Substitutions in a minibinder against an HxlR-type helix-turn-helix protein

The target is an HTH hxlR-type domain-containing protein from Alphaproteobacteria, possibly a single domain of it.

Target sequence: MRQQNRSPVNQAVIEELLTTRNSKWTLTVVLHLRHDTLRFSELQREIGSISQKALTSSLRALERDGFVSRTSYATIPPRVDYALTELGAEALKAFEAFEAFAARHWHRVLEARQLFDARDADQLEPPVLRISTGR

Starting binder, 70 residues: MSLELTREELEENIRLTRRLMKRDERSFKRRYKKASEEKREEIVKRKKEDAELLNQRIIVAKKMIKALEQ

Predicted structure:
């Protein structure tokens, strides 16, 4: 328990921004809000394949981190607008830069992993005695 | 390695990206029409940057799908 309580906020934010599973809907929501203020139903409709539960969870997380603002109006029917904050727009710029790097260089990362993994496999058994069998 | 993404996840990413590109086109037309001439150059520049990033997302996802099929 103690190690988990001392994780820095920067590490948690980085993990959320860089992991594809954690950002499946988060990045999509941010992108739809980068130029427009949208209601919940508009956002769900524009994304198309997101459930209400998943959109609710993503918006709550984004609001909690300060990336999205939620404004409630007492109209008939009631209106709630979502918009990207200035902090959210800055986070998006950082993510877009990282995405551009990944798009240019992902094959180099995969190649490096393959070379590393092949080297580790070669180090598991010394080749001198493998033919001897039964040792 | 595929970075641990499935084919289905990559295909969904492509669909979502294409929907966003359609949304971006409608948003661009609205923002361009409402903008002063001073701001229009910036709006066009951002549109081009957005389109390039989204096109690259699709290209990369398609390459990763091919890698999974090998």
């Amino acid at each position: 328990m103690r190690q988990q309580n001392r994780s820095p906020v920067n590490q948690a934010v980085i993990e959320e921004l860089l992991t594809t599973r954690n950002s499946k809907w988060t990045l999509t929501v941010v992108l739809h809000l980068r130029h427009d203020t949208l209601r919940f139903s508009e956002l769900q409709r524009e994304i198309g394949s997101i459930s209400q539960k998943a959109l609710t969870s993503s918006l709550r997380a984004l609001e909690r981190d300060g990336f999205v603002s939620r404004t409630s109006y007492a109209t008939i029917p009631p209106r709630v607008d979502y918009a990207l904050t200035e902090l959210g727009a800055e986070a998006l710029k950082a993510f877009e830069a990282f995405e551009a790097f990944a798009a240019r260089h992902w094959h180099r990362v995969l190649e490096a992993r393959q070379l590393f993994d092949a080297r580790d496999a070669d180090q598991l058994e010394p080749p001198v005695l493998r033919i001897s069998t039964g040792r | 390695m595929s970075l641990e993404l499935t084919r289905e996840e990559l295909e969904e990413n492509i669909r979502l990206t294409r929907r966003l590109m359609k949304r971006d086109e409608r948003s661009f037309k609205r923002r361009y029409k409402k903008a002063s001439e001073e701001k229009r150059e910036e709006i066009v520049k951002r549109k081009k940057e957005d389109a390039e990033l989204l096109n690259q997302r699709i290209i990369v996802a398609k390459k990763m799908i091919k890698a999974l099929e090998q």

The site combines nonpolar side chains, including target W25, L31, I47 and W106, with a polar cluster of target H32, R34, H35, D36 and E46 and an acidic stretch at target E96 and E99. The binder meets it with two helices. All structures and outcomes here are computed predictions, not assay measurements. Residues belong to the binder unless marked as the target's. Each step modifies the working design, the best so far, which is initially the starting binder.

Step 1. The predicted effect of L20H on binding is strongly negative. L20, in helix 1, rests against target L31 and H32, and with histidine there the binder cannot be placed reliably. A polar ring probably suits this patch less well than an aliphatic chain.

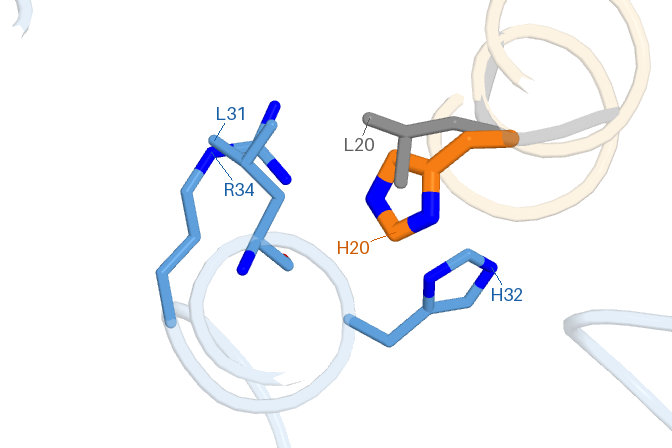
L20H overlaid on the earlier pose near target L31, H32 and R34, with the old side chain gray, the new one orange and target residues blue. Throughout, dashed lines are the polar contacts of just the one model drawn; the text counts only contacts that most of the models share.

Step 2. As a variant of the working design, D24M is predicted to be a much weaker binder. D24, in helix 1, forms a salt bridge with target R34. Methionine has no charge to offer the arginine, which may be why no dependable binding mode emerges.

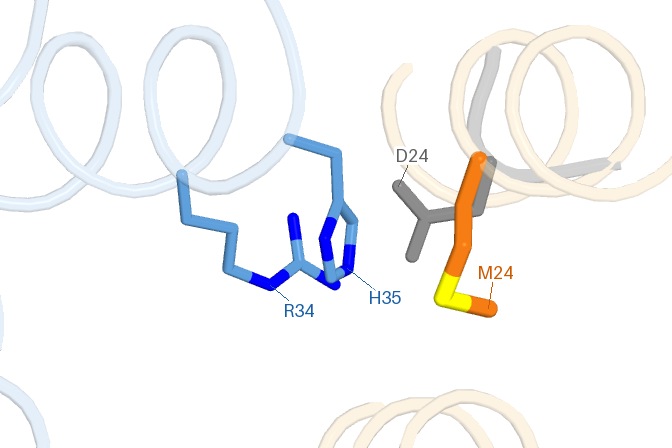
D24M overlaid on the earlier pose, with target R34 and H35.

Step 3. The binder bearing R46Q is expected to stick to the target about as well as the working design. R46, in helix 2, pairs with target E96 but lies near the like charge of target R34, whereas glutamine only grazes target H35. Losing an attraction and a repulsion may even out. The substitution is not kept.

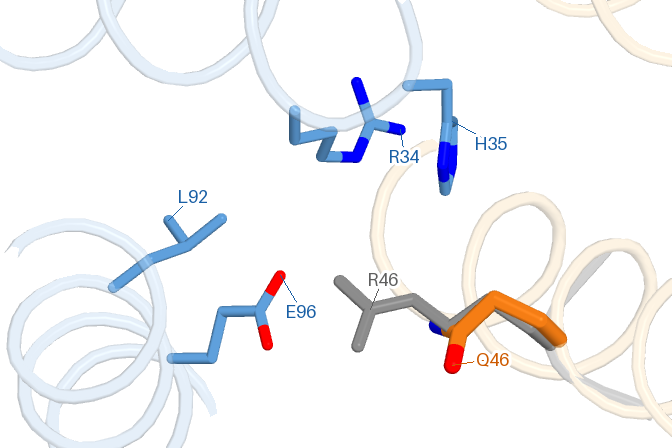
R46Q with target R34, H35, L92 and E96.

Step 4. Introduced into this binder, E12K is a setback for predicted binding. The helix 1 salt bridge from E12 to target K24 gives way to two neighbouring positive charges, and the lysine's packing against target W25 apparently does not compensate. L3, R19 and K63 also lose their packing against target L110, I47 and W106, respectively.

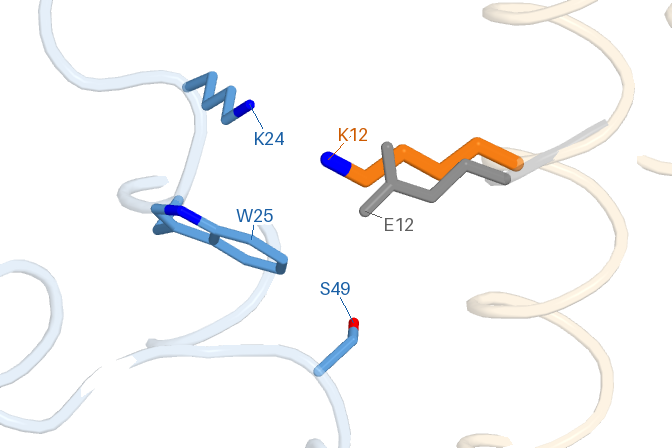
E12K with target K24, W25 and S49.

Step 5. For the binder carrying R31K, modelled association is strongly disfavored relative to the working design. R31, in helix 1, lies against target H35. Lysine instead hydrogen-bonds to that residue's backbone, and L3 leaves target L110. Arginine's flat guanidinium may suit the histidine ring better, though these modest changes do not explain so large a drop.

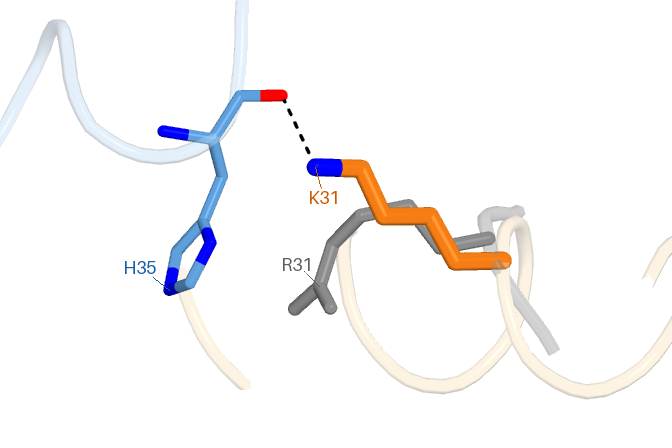
R31K with target H35.

Step 6. The computed effect of R19I on binding is negative. From helix 1, R19 hydrogen-bonds to the backbone of target R45, E46 and I47 and leans on the last of these. An isoleucine side chain cannot donate such bonds, the likely cost, and merely brushes target H32, E46 and I47. R15 gains a hydrogen bond to target S49, while L3 and K63 lose their packing.

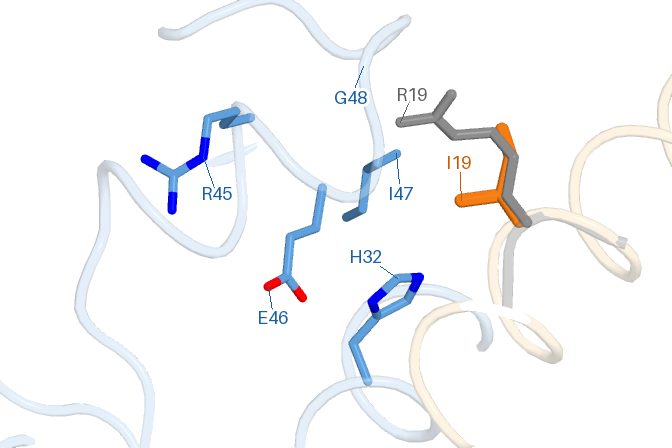
R19I with target H32 and R45 through G48.

Step 7. As a variant of the working design, R23I is a far weaker binder in prediction. R23, in helix 1, lies along target H32 and E46 and forms a salt bridge with target D36. The variant has no trustworthy placement, plausibly because a branched hydrocarbon leaves these polar groups without a partner.

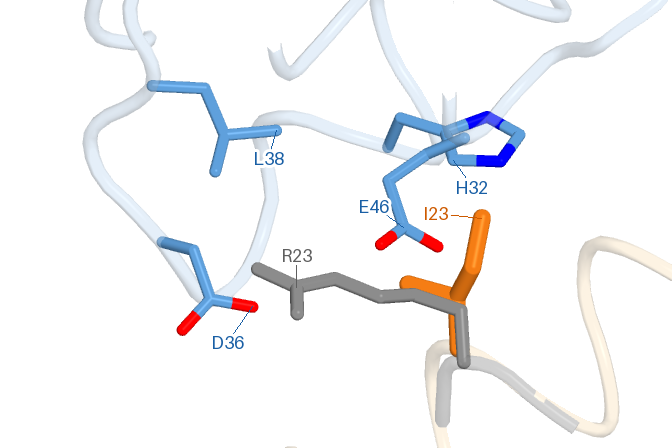
R23I overlaid on the earlier pose, with target H32, D36, L38 and E46.

Step 8. The binder bearing L3V, E12K and V60D is predicted to hold the target less well than the working design. V3, in helix 1, loses target L110, and K12 again faces target K24. In helix 2, D60 keeps valine's contact with target A103 but loses target W106, as does K63. E12K is unfavorable alone, so the share of the other two is unclear.

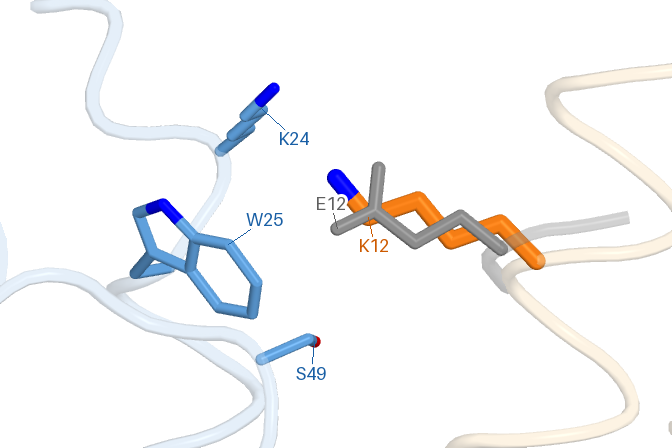
E12K with target K24, W25 and S49.

Step 9. Introduced together, R19K, L20M and L53M are a large setback for modelled binding. Though conservative, they alter the backbone-binding arginine, the leucine on target L31 and H32, and a helix 2 leucine on target E96 and A100. The resulting complex is uncertain. Shape may matter as well as chemical class, but no single substitution can be blamed.

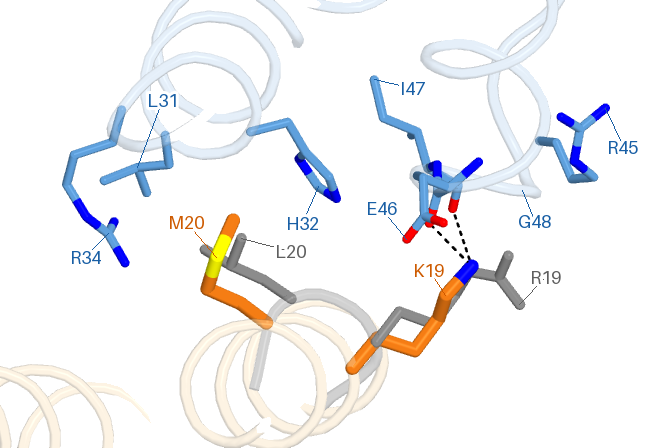
R19K and L20M with target L31, H32, R34 and R45 through G48.

Step 10. For the binder carrying D24G, predicted association is heavily disfavored. Glycine removes the carboxylate that pairs with target R34 and may also loosen helix 1. As with methionine, no reliable complex emerges, suggesting the lost salt bridge as the common cause.

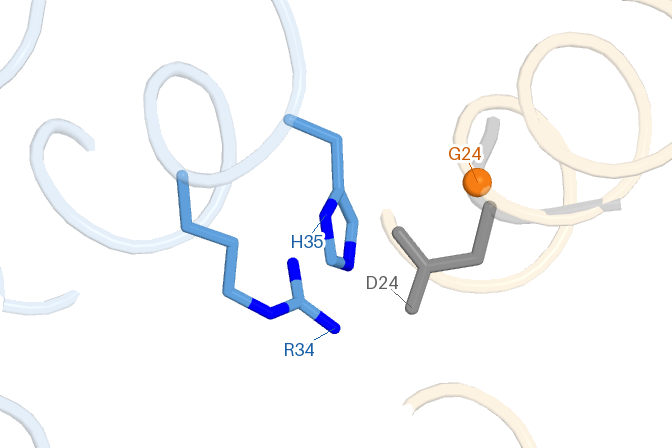
D24G overlaid on the earlier pose, with target R34 and H35.

Step 11. The combined effect of L20H, L53E and M64L on computed binding is strongly negative. The binder's position is unresolved, as with L20H alone, which could account for the result. L53E also puts an acid where leucine met target E96, and M64L changes a helix 2 contact with target W106, but neither effect is isolated.

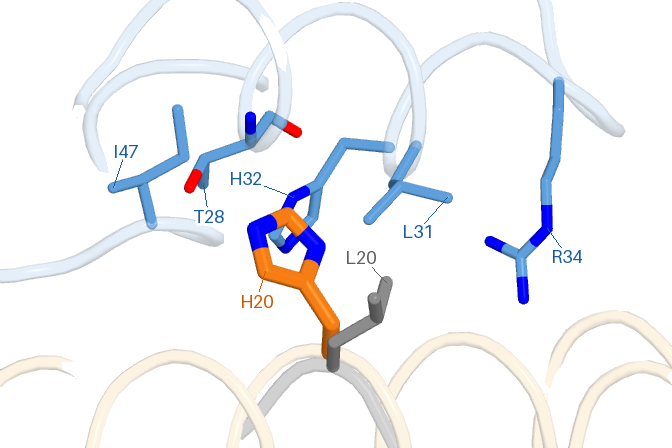
L20H overlaid on the earlier pose, with target T28, L31, H32, R34 and I47.

Step 12. The variant with E12S, D24N and R46E is expected to be a much weaker binder than the working design. Its salt bridges to target K24, R34 and E96 disappear: S12 and N24 find no lasting partner, and E46 only skims target H35. Neutral polar groups seem poor stand-ins for the helix 1 acids, although the changes cannot be separated.

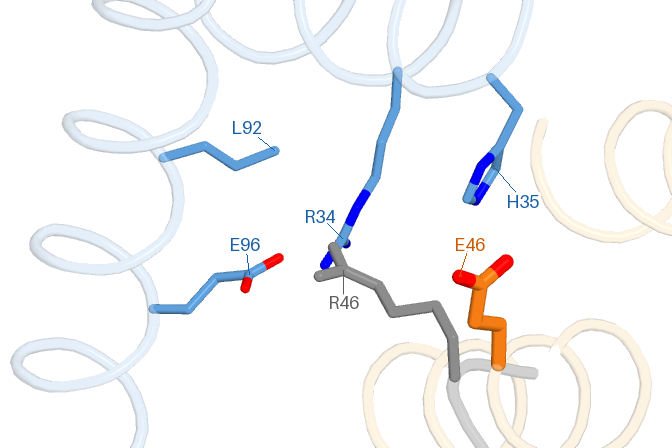
R46E with target R34, H35, L92 and E96.

Step 13. The binder bearing L3R, R19L and V60Q is modelled to stick far worse than the working design. Polar side chains replace the nonpolar ones on target L110, A103 and W106, and leucine cannot reproduce the hydrogen bonds from R19 to the target backbone. Any of these may contribute, and the placement is too doubtful to show new contacts.

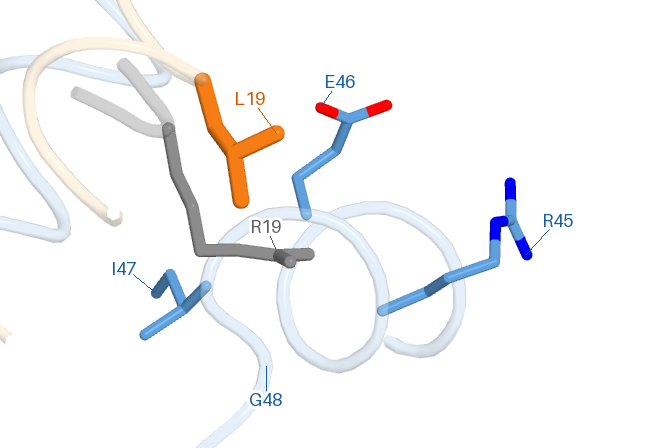
R19L with target R45, E46, I47 and G48.

Step 14. Introduced alone, L20E is a severe setback for predicted binding. A carboxylate replaces the leucine against target L31 and H32, and no convincing complex results. Burying a charge there is probably costly. The starting binder remains the working design.

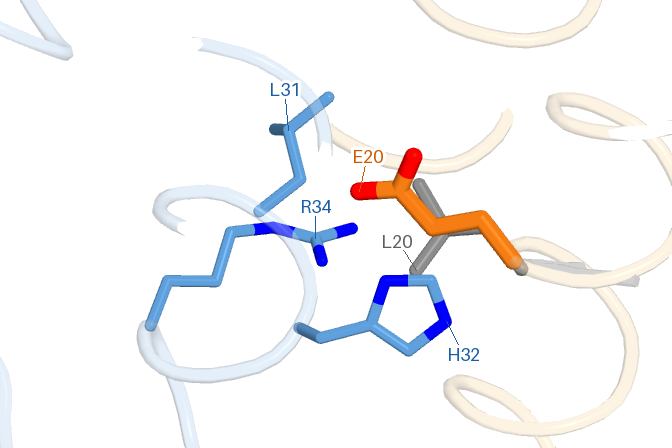
L20E overlaid on the earlier pose, with target L31, H32 and R34.

Step 15. For the binder carrying R23H, computed association is favored over the working design. Histidine gives up the salt bridge to target D36 but hydrogen-bonds to target D36, E46 and the H32 backbone. It keeps the packing against target H32 and E46 and adds target L38, while L3 loses target L110. A compact polar ring appears to satisfy this pocket better than arginine, through bonds unavailable to isoleucine. R23H enters the working design.

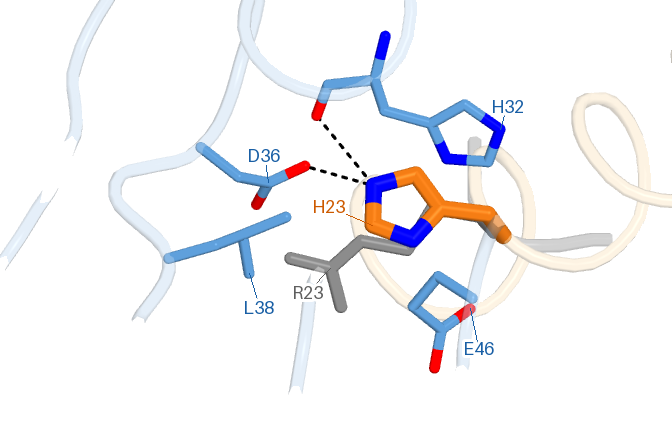
R23H with target H32, D36, L38 and E46.

Step 16. The joint effect of L5E, R46Q and L53R on predicted binding is positive. In the current working design, L53 only grazes target E96 and R46 has no stable partner. Now R53 lies against target E96 and forms a salt bridge with it, and Q46 rests on target H35. Position 5, in helix 1, has no persistent contact before or after. The new charge pair is a plausible cause, since R46Q was neutral earlier, but L53R is not tested alone. All three are carried forward.

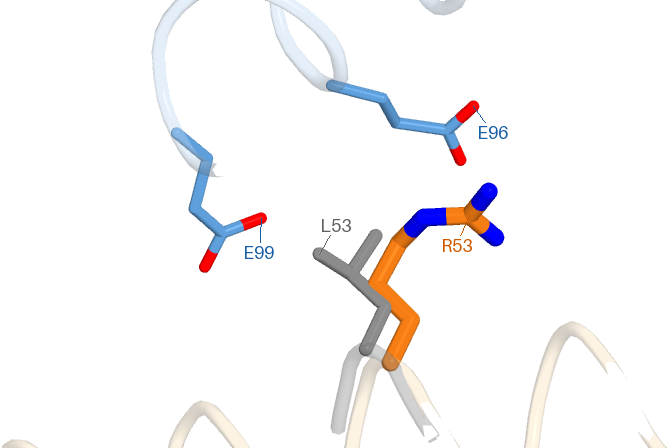
L53R with target E96 and E99.

Step 17. The variant with L20K, R26K and R53K is predicted to be a far weaker binder than the working design. Lysines replace the leucine on target L31 and H32, the helix 1 arginine paired with target E46, and the arginine paired with target E96. No clear binding mode remains. Earlier results at position 20 point toward L20K without proving it, and none of the three is kept.

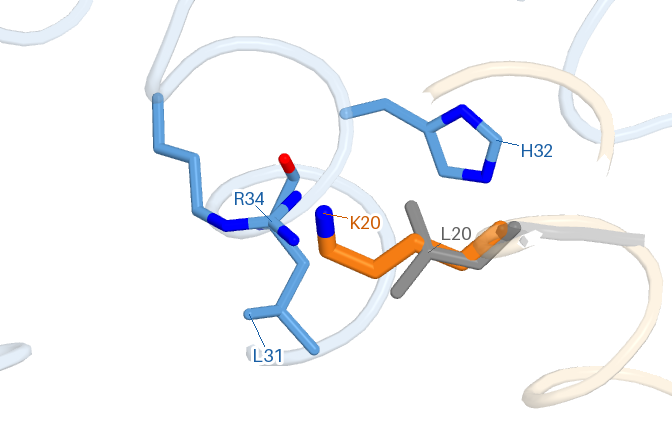
L20K overlaid on the earlier pose, with target L31, H32 and R34.

The best design overall comes from step 16 and carries L5E, R23H, R46Q and L53R. It is predicted to bind far better than the start, with a confidently modelled interface.

Final sequence: MSLEETREELEENIRLTRRLMKHDERSFKRRYKKASEEKREEIVKQKKEDAERLNQRIIVAKKMIKALEQ

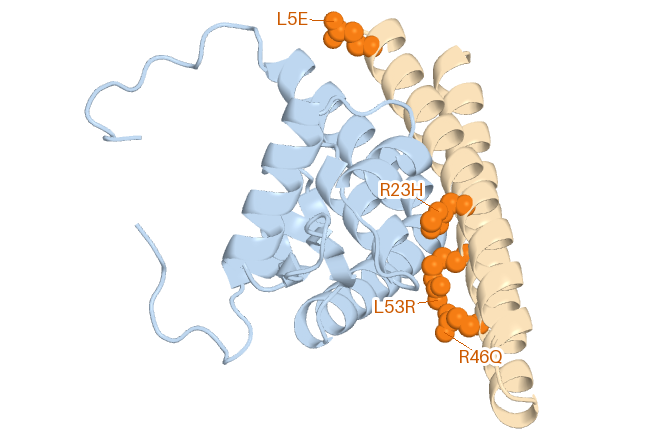
The final complex, with the target pale blue, the binder pale orange and side chains that differ from the start as orange spheres.

In helix 1, the predictions favor leucine at position 20 against target L31 and H32, among closely matched polar groups. These are acids at 12 and 24 for target K24 and R34, arginine at 19 for the target backbone, histidine at 23 among target H32, D36 and E46, and arginine at 31 on target H35. In helix 2, they favor R53 opposite target E96 with Q46 on target H35, a gain seen only in combination. D50 pairs with target R34 and R57 with target E99, while V60, K63, M64 and A67 cover target W106, though none of these is tested singly. The predictions argue against polar or charged residues at 20, losing the acid at 24, a positive charge at 12, aliphatic residues at 19 or 23, and even the conservative change to lysine at 31.